The binder covers an exposed β-strand edge and the mostly hydrophobic surface around it on the target, a PD(D/E)XK endonuclease domain-containing protein from Pseudomonadota. All structures and binding outcomes here are computed, not measured.

Target: MDEDDQPHTVDTGPGTGRYRSQVREVINRNTVVSLALAQGFNVFLPVYDGGVDFILHRETDGEIRKVQLKSRWTIDQKYLHRDLWIAFPMAGAWYLMPHEKMVALGEKEGITQTTSWRDRGAYSKPRPSRATIAACADYRFQPIEAVAAAAADAVPPP

Starting minibinder, 63 residues: MKKRFSWWRIRIYRDNGDNLPDLLAASSHLEVERVIEEAKLVYELLKKDDPASITVTAERVED

The binder's second strand pairs with that edge, its Leu24 and Ala26 making backbone hydrogen bonds to target Leu45 and Val43. On one side, the binder's first strand meets target Val33 and Leu37. On the other, its helix covers target Phe44, Ile55 and Ile64 and a polar patch formed by target Asn42, His57 and Glu59. This design is the first running best.

## Trial 1

Problem: Say whether D22E/E31T raises predicted binding.

Solution: It doesn't; it lowers it sharply. Binder Asp22 only grazes target Val47, and binder Glu31 has no lasting contact, yet the variant cannot be placed reliably on the target. The contacts do not explain the loss, and the starting design stays.

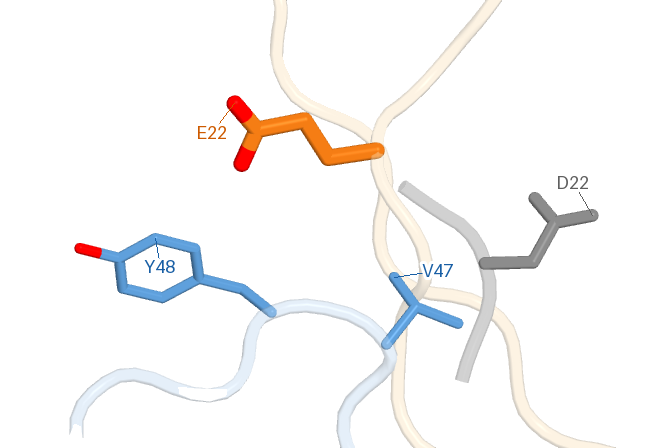
D22E overlaid on the earlier pose near target Val47 and Tyr48, with the old side chain gray, the new one orange and target residues blue. Throughout, dashed lines are the polar contacts of just the one model drawn; the text counts only contacts that most of the models share.

## Trial 2

Problem: In what direction, if any, would S27H/R34H move predicted binding?

Solution: Downward. Binder His27 hydrogen-bonds to target Asn42, as the serine does. Binder His34, however, replaces arginine's salt bridge to target Glu59 with a hydrogen bond and packing, and binder His29 loses its bond to that glutamate. A mostly neutral histidine may suit this acidic spot less well. Neither change is kept.

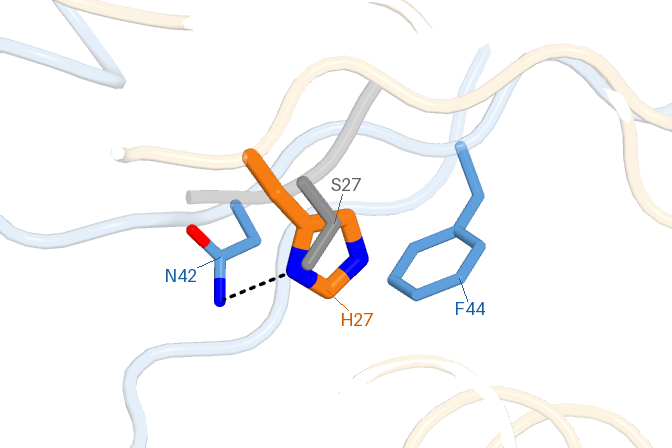
S27H beside target Asn42 and Phe44.

## Trial 3

Problem: Does A25V/D49E help or hurt predicted binding?

Solution: It hurts, so the pair is dropped. Binder residue 25 rests against target Phe44 as either alanine or valine, and binder residue 49 makes no stable contact. Elsewhere, binder Val42 gains target His57 while binder Pro21 leaves target Val47, so the branched valine may nudge the paired strand.

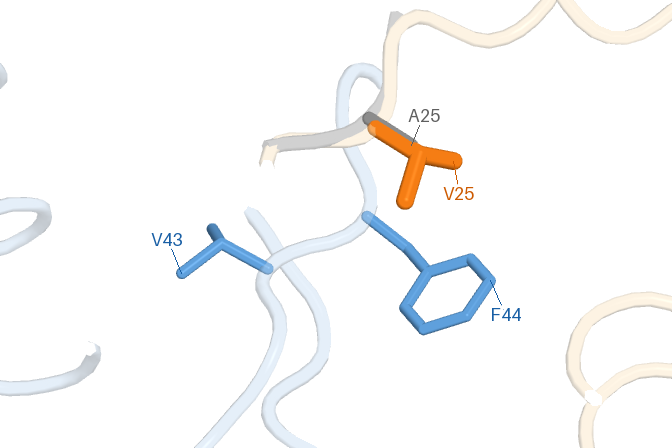
A25V beside target Val43 and Phe44.

## Trial 4

Problem: Is K3P/D22E predicted to bind more strongly or more weakly than the running best?

Solution: More strongly, and it becomes the running best. Binder Pro3 keeps lysine's contact with target Leu37 and adds target Ala38, a nonpolar surface that plausibly suits the ring. Binder Ile10, Val42 and Leu46 gain contacts with target Phe44, His57 and Lys66, respectively. Binder Glu22 has no stable contact. Its presence here suggests that E31T caused the trouble in trial 1, though neither change is tested alone.

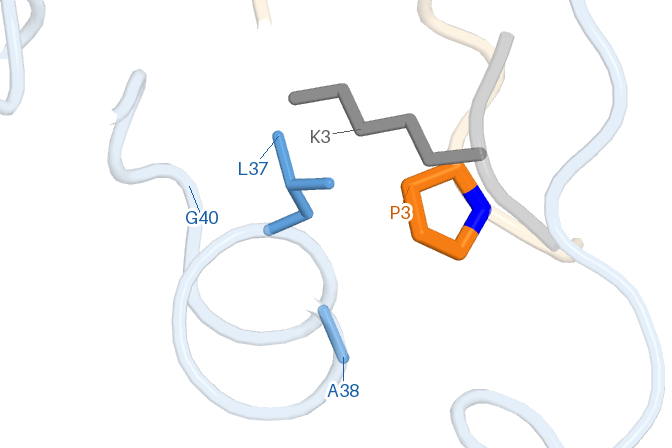
K3P beside target Leu37, Ala38 and Gly40.

## Trial 5

Problem: Can you tell whether predicted binding gets worse or better with F5Y/E38N?

Solution: Much worse, most likely. Binder Glu38 hydrogen-bonds to target Asn42 and His57 and lies against target Phe44. The shorter asparagine bonds to target Glu59 instead and loses the Phe44 contact, which suggests that reach matters here. Binder Tyr5 retains the contact with target Leu37 but may share the blame. Both changes are discarded.

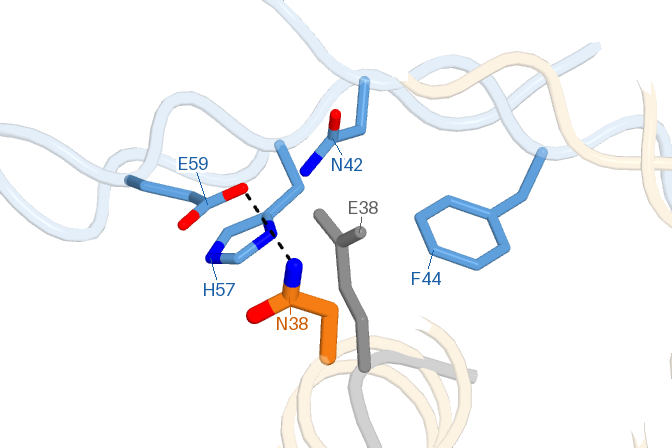
E38N among target Asn42, Phe44, His57 and Glu59.

## Trial 6

Problem: Classify predicted binding with R4K/A26G as increased, decreased or unchanged.

Solution: Greatly decreased, with no dependable bound structure. In the running best, which stands, binder Arg4 has no lasting contact, while binder Ala26 touches target Leu37 and pairs with target Val43. Glycine removes the methyl group and loosens the backbone, which could undermine that pairing.

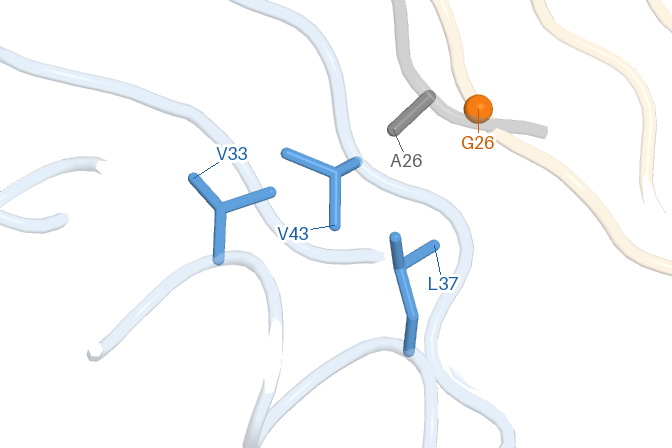
A26G beside target Val33, Leu37 and Val43.

## Trial 7

Problem: Say whether K2N/S28Q raises predicted binding.

Solution: It doesn't; it lowers it steeply, and the pair is dropped. Binder Lys2 has no stable contact, but binder Ser28 hydrogen-bonds to target Asn42 through both backbone and side chain. The variant has no reliable placement, perhaps because glutamine is too long for that arrangement.

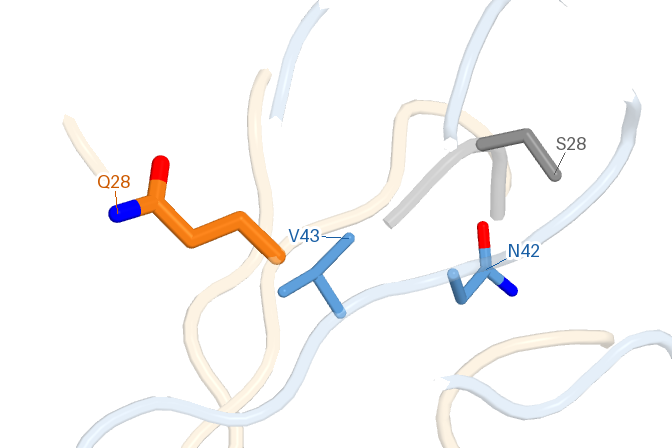
S28Q overlaid on the earlier pose near target Asn42 and Val43.

## Trial 8

Problem: In what direction, if any, would A39M/V42F move predicted binding?

Solution: Far downward. On the binder's helix, Ala39 skims target Phe44, and Val42 sits against target Phe44 and His57. Enlarging both may overfill the space between helix and target, as no convincing complex emerges. The running best stands.

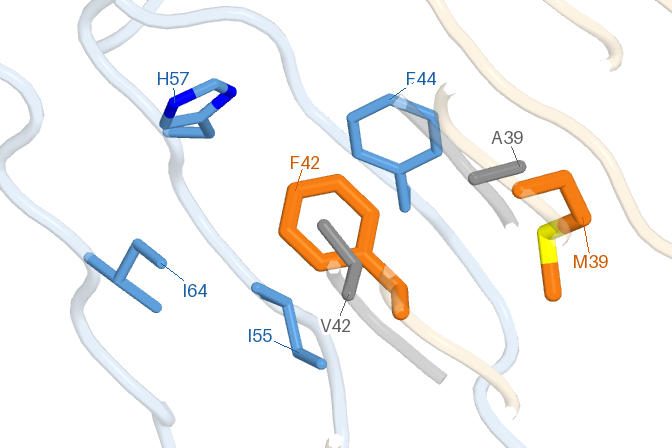
A39M/V42F facing target Phe44, Ile55, His57 and Ile64.

## Trial 9

Problem: Does F5I/A39L help or hurt predicted binding?

Solution: Neither, and the pair is not adopted. Binder Ile5 preserves the contact with target Leu37, and binder Leu39 presses on target Phe44, which alanine hardly reaches. Losses elsewhere, including binder Pro3's contacts with target Leu37 and Ala38, may offset that gain. A larger side chain is evidently tolerated at binder position 39, which casts suspicion on V42F in trial 8.

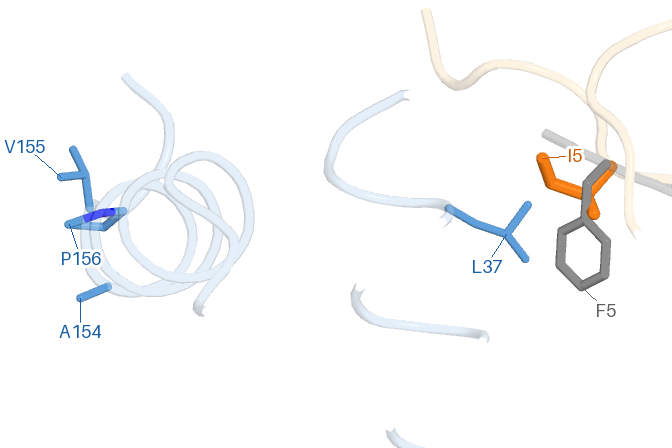
F5I near target Leu37, Ala154, Val155 and Pro156.

## Trial 10

Problem: Is S27T/L45I predicted to be a stronger or weaker binder than the running best?

Solution: Weaker, so it is set aside. Binder Ile45 meets target Ile64, as leucine does. Binder Thr27 gains a hydrogen bond to target Asn42, but binder Ser28 loses one, and binder Pro3 leaves target Leu37 and Ala38. Branching close to the backbone at either changed site may disturb the fit.

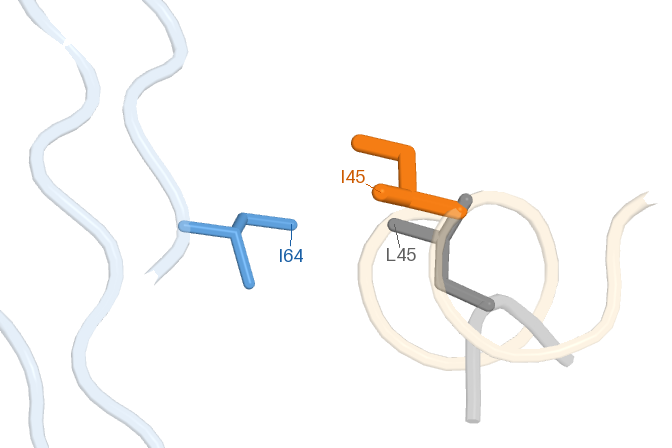
L45I beside target Ile64.

## Trial 11

Problem: Can you tell whether predicted binding gets worse or better with R4N/E38L?

Solution: Far worse, most likely, with no trustworthy placement. Binder Arg4 has no stable contact to lose, whereas leucine cannot reproduce binder Glu38's hydrogen bonds to target Asn42 and His57. Together with trial 5, this suggests that those bonds outweigh any repulsion from nearby target Glu59. Neither change is kept.

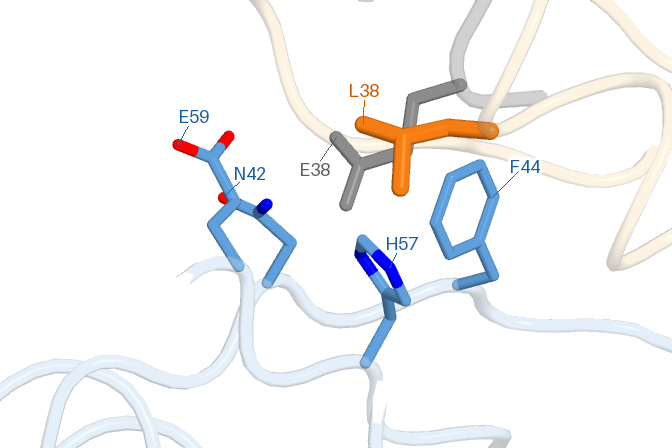
E38L among target Asn42, Phe44, His57 and Glu59.

## Trial 12

Problem: Classify predicted binding with K2V/L23D as increased, decreased or unchanged.

Solution: Sharply decreased, and the pair is discarded. Binder Lys2 has no lasting contact, but binder Leu23 covers target Pro46. Aspartate would put a charge against that nonpolar ring, a plausible reason why the variant finds no reliable bound position.

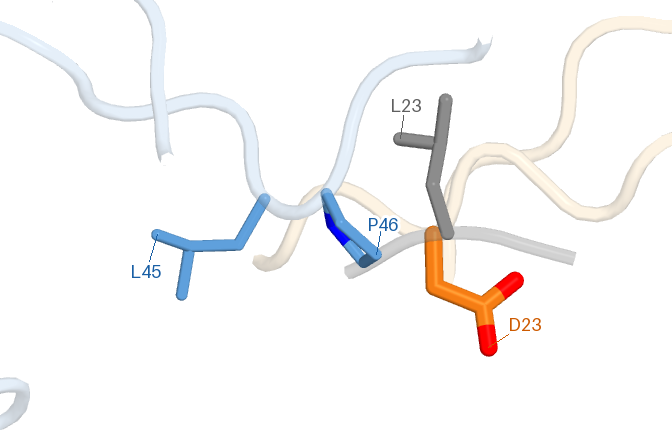
L23D overlaid on the earlier pose near target Leu45 and Pro46.

## Trial 13

Problem: Say whether L45V/D63Q raises predicted binding.

Solution: It does, and both changes are carried forward. Binder Val45 keeps leucine's contact with target Ile64 and takes over target Lys66 from binder Leu46 as the binder shifts. The smaller side chain may let the helix settle in a way that isoleucine does not. Binder residue 63 has no stable contact either way, though losing its negative charge could contribute.

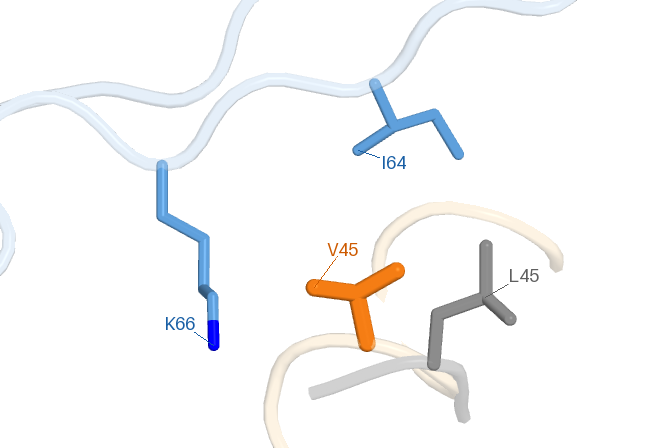
L45V beside target Ile64 and Lys66.

## Trial 14

Problem: In what direction, if any, would A26L/S28N move predicted binding?

Solution: Downward, so the running best stands. Binder Leu26 keeps alanine's packing against target Leu37 and its pairing with target Val43, and binder Asn28 even adds a hydrogen bond to target Asn42. These contacts leave the decline unexplained.

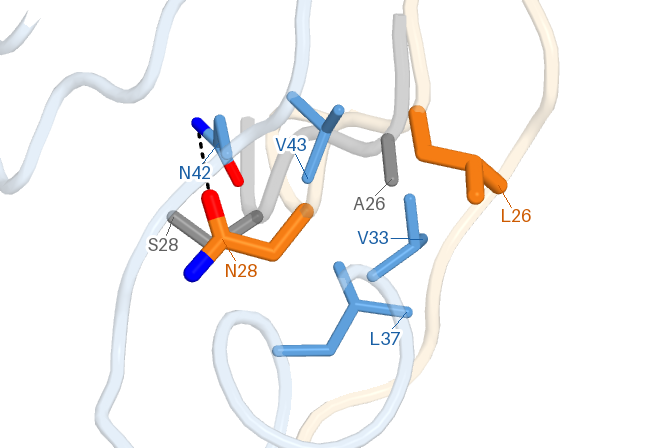
A26L/S28N near target Val33, Leu37, Asn42 and Val43.

## Trial 15

Problem: Does L24K/V42M help or hurt predicted binding?

Solution: It hurts. Binder Lys24 still pairs with target Leu45 and adds a hydrogen bond to the backbone of target Pro157. Binder Met42 extends beyond target Phe44 and Ile55 to His57 and Ile64. Confining these flexible side chains, or partly burying the lysine's charge, may cost more than the new contacts return. Neither change is kept.

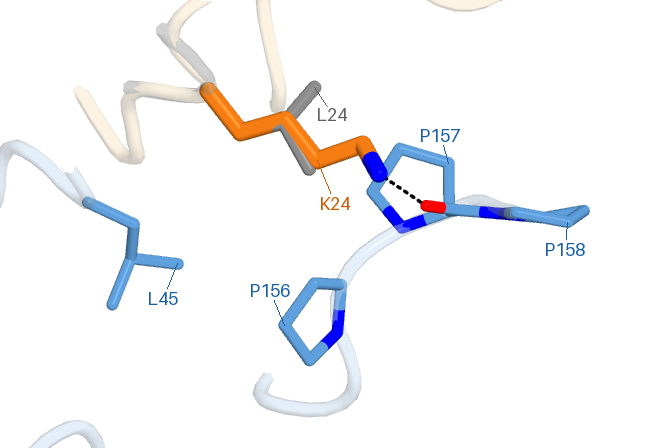
L24K near target Leu45, Pro156, Pro157 and Pro158.

## Trial 16

Problem: Is F5M/L46Q predicted to be a stronger or weaker binder than the running best?

Solution: Much weaker, and it is dropped. Binder Met5 still meets target Leu37 but loses phenylalanine's contact with target Ala154. Binder Gln46 sets a polar side chain against target Ile55 in place of leucine. Either change could weaken the hydrophobic fit.

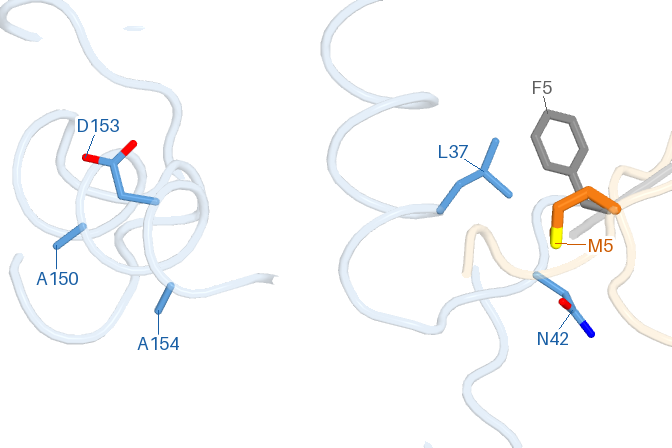
F5M near target Leu37, Ala150, Asp153 and Ala154.

## Trial 17

Problem: Can you tell whether predicted binding gets worse or better with P3A/I10M?

Solution: Worse, most likely. Binder Pro3 has no stable contact at this stage, and alanine only brushes target Leu37 and Ala38. Binder Ile10 lies against target Phe44, which methionine scarcely meets. Looser packing there, or the loss of proline's rigidity, may be responsible. The running best stands.

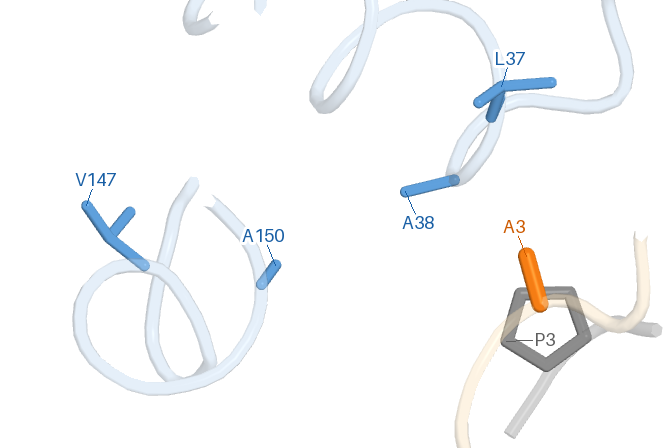
P3A near target Leu37, Ala38, Val147 and Ala150.

## Trial 18

Problem: Classify predicted binding with N16D/P21L as increased, decreased or unchanged.

Solution: Increased, giving a new running best. Where binder Pro21 simply rests against target Tyr48, leucine makes a backbone hydrogen bond to it, and binder Glu22 now pairs with the backbone of target Val47. Removing proline's constraint plausibly lets the strand pairing extend. Binder residue 16 has no lasting contact in either form, but its contribution cannot be separated.

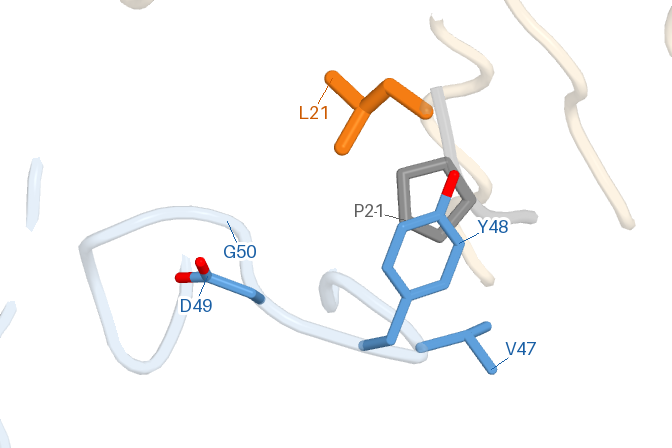
P21L beside target Val47, Tyr48, Asp49 and Gly50.

## Trial 19

Problem: Say whether L20V/A26I raises predicted binding.

Solution: It doesn't; the prediction is about flat, and the pair is not adopted. Binder Val20 loses leucine's backbone hydrogen bond to target Tyr48, while binder Asn19 gains a bond to that tyrosine. Binder Ile26 retains the contacts with target Leu37 and Val43. Binder Trp7 loses packing as binder Leu24 and Ser28 gain contacts, so the effects may cancel.

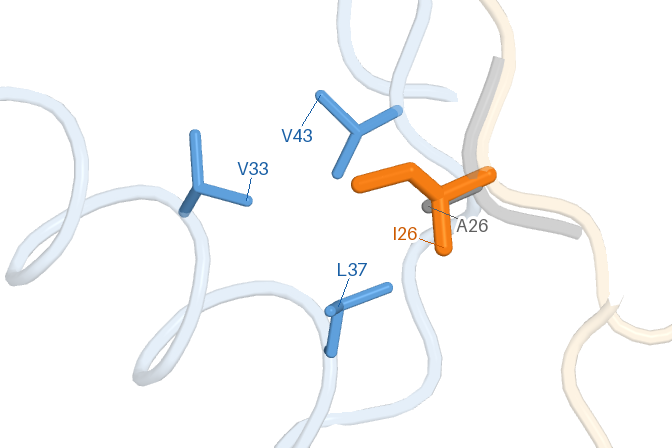
A26I beside target Val33, Leu37 and Val43.

## The overall best

The best design comes from trial 18. It carries K3P/N16D/P21L/D22E/L45V/D63Q, has a confidently modelled interface and is predicted to bind far better than the start.

Final sequence: MKPRFSWWRIRIYRDDGDNLLELLAASSHLEVERVIEEAKLVYEVLKKDDPASITVTAERVEQ

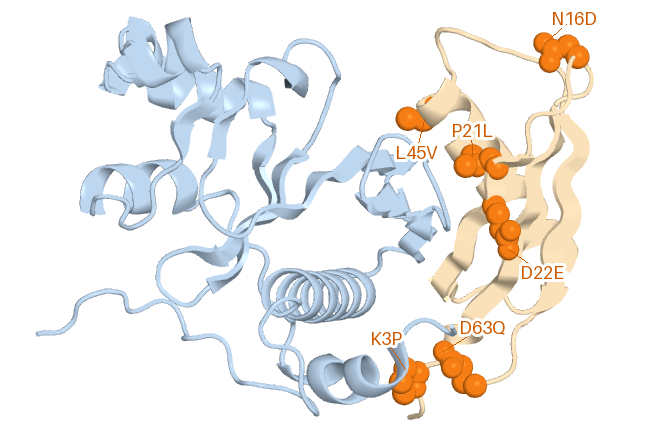
The whole final complex, with the target pale blue, the binder pale orange and side chains that differ from the start as orange spheres.

Because the changes come in pairs, preferences at single positions remain inferences. The predictions favor a binder strand whose positions 22, 24 and 26 pair with target Val47, Leu45 and Val43, with leucine rather than proline at binder position 21 beside target Tyr48. Along that strand they favor hydrophobic residues at 23 and 24 and a small one at 25. Binder position 26 suits alanine and tolerates isoleucine, although the variant with leucine fares worse.

Around the strand, the predictions favor nonpolar cover of the appropriate size. Phenylalanine or isoleucine at binder position 5 meets target Leu37, binder Trp7 lies against target Leu45 and the Ala154 to Pro157 stretch, and binder Ile10 meets target Phe44. On the binder's helix, compact valines at 42 and 45 and leucine at 46 cover target Phe44, Ile55, Ile64 and Lys66. At the polar patch, they favor binder Glu38 bridging target Asn42 and His57, serines at binder positions 27 and 28, and binder Arg34 near target Glu59.

The predictions argue against glycine at binder position 26, charges at 23 or 24, bulk at 42, a polar residue at 46, and replacements at 38 that give up its hydrogen bonds to target Asn42 and His57.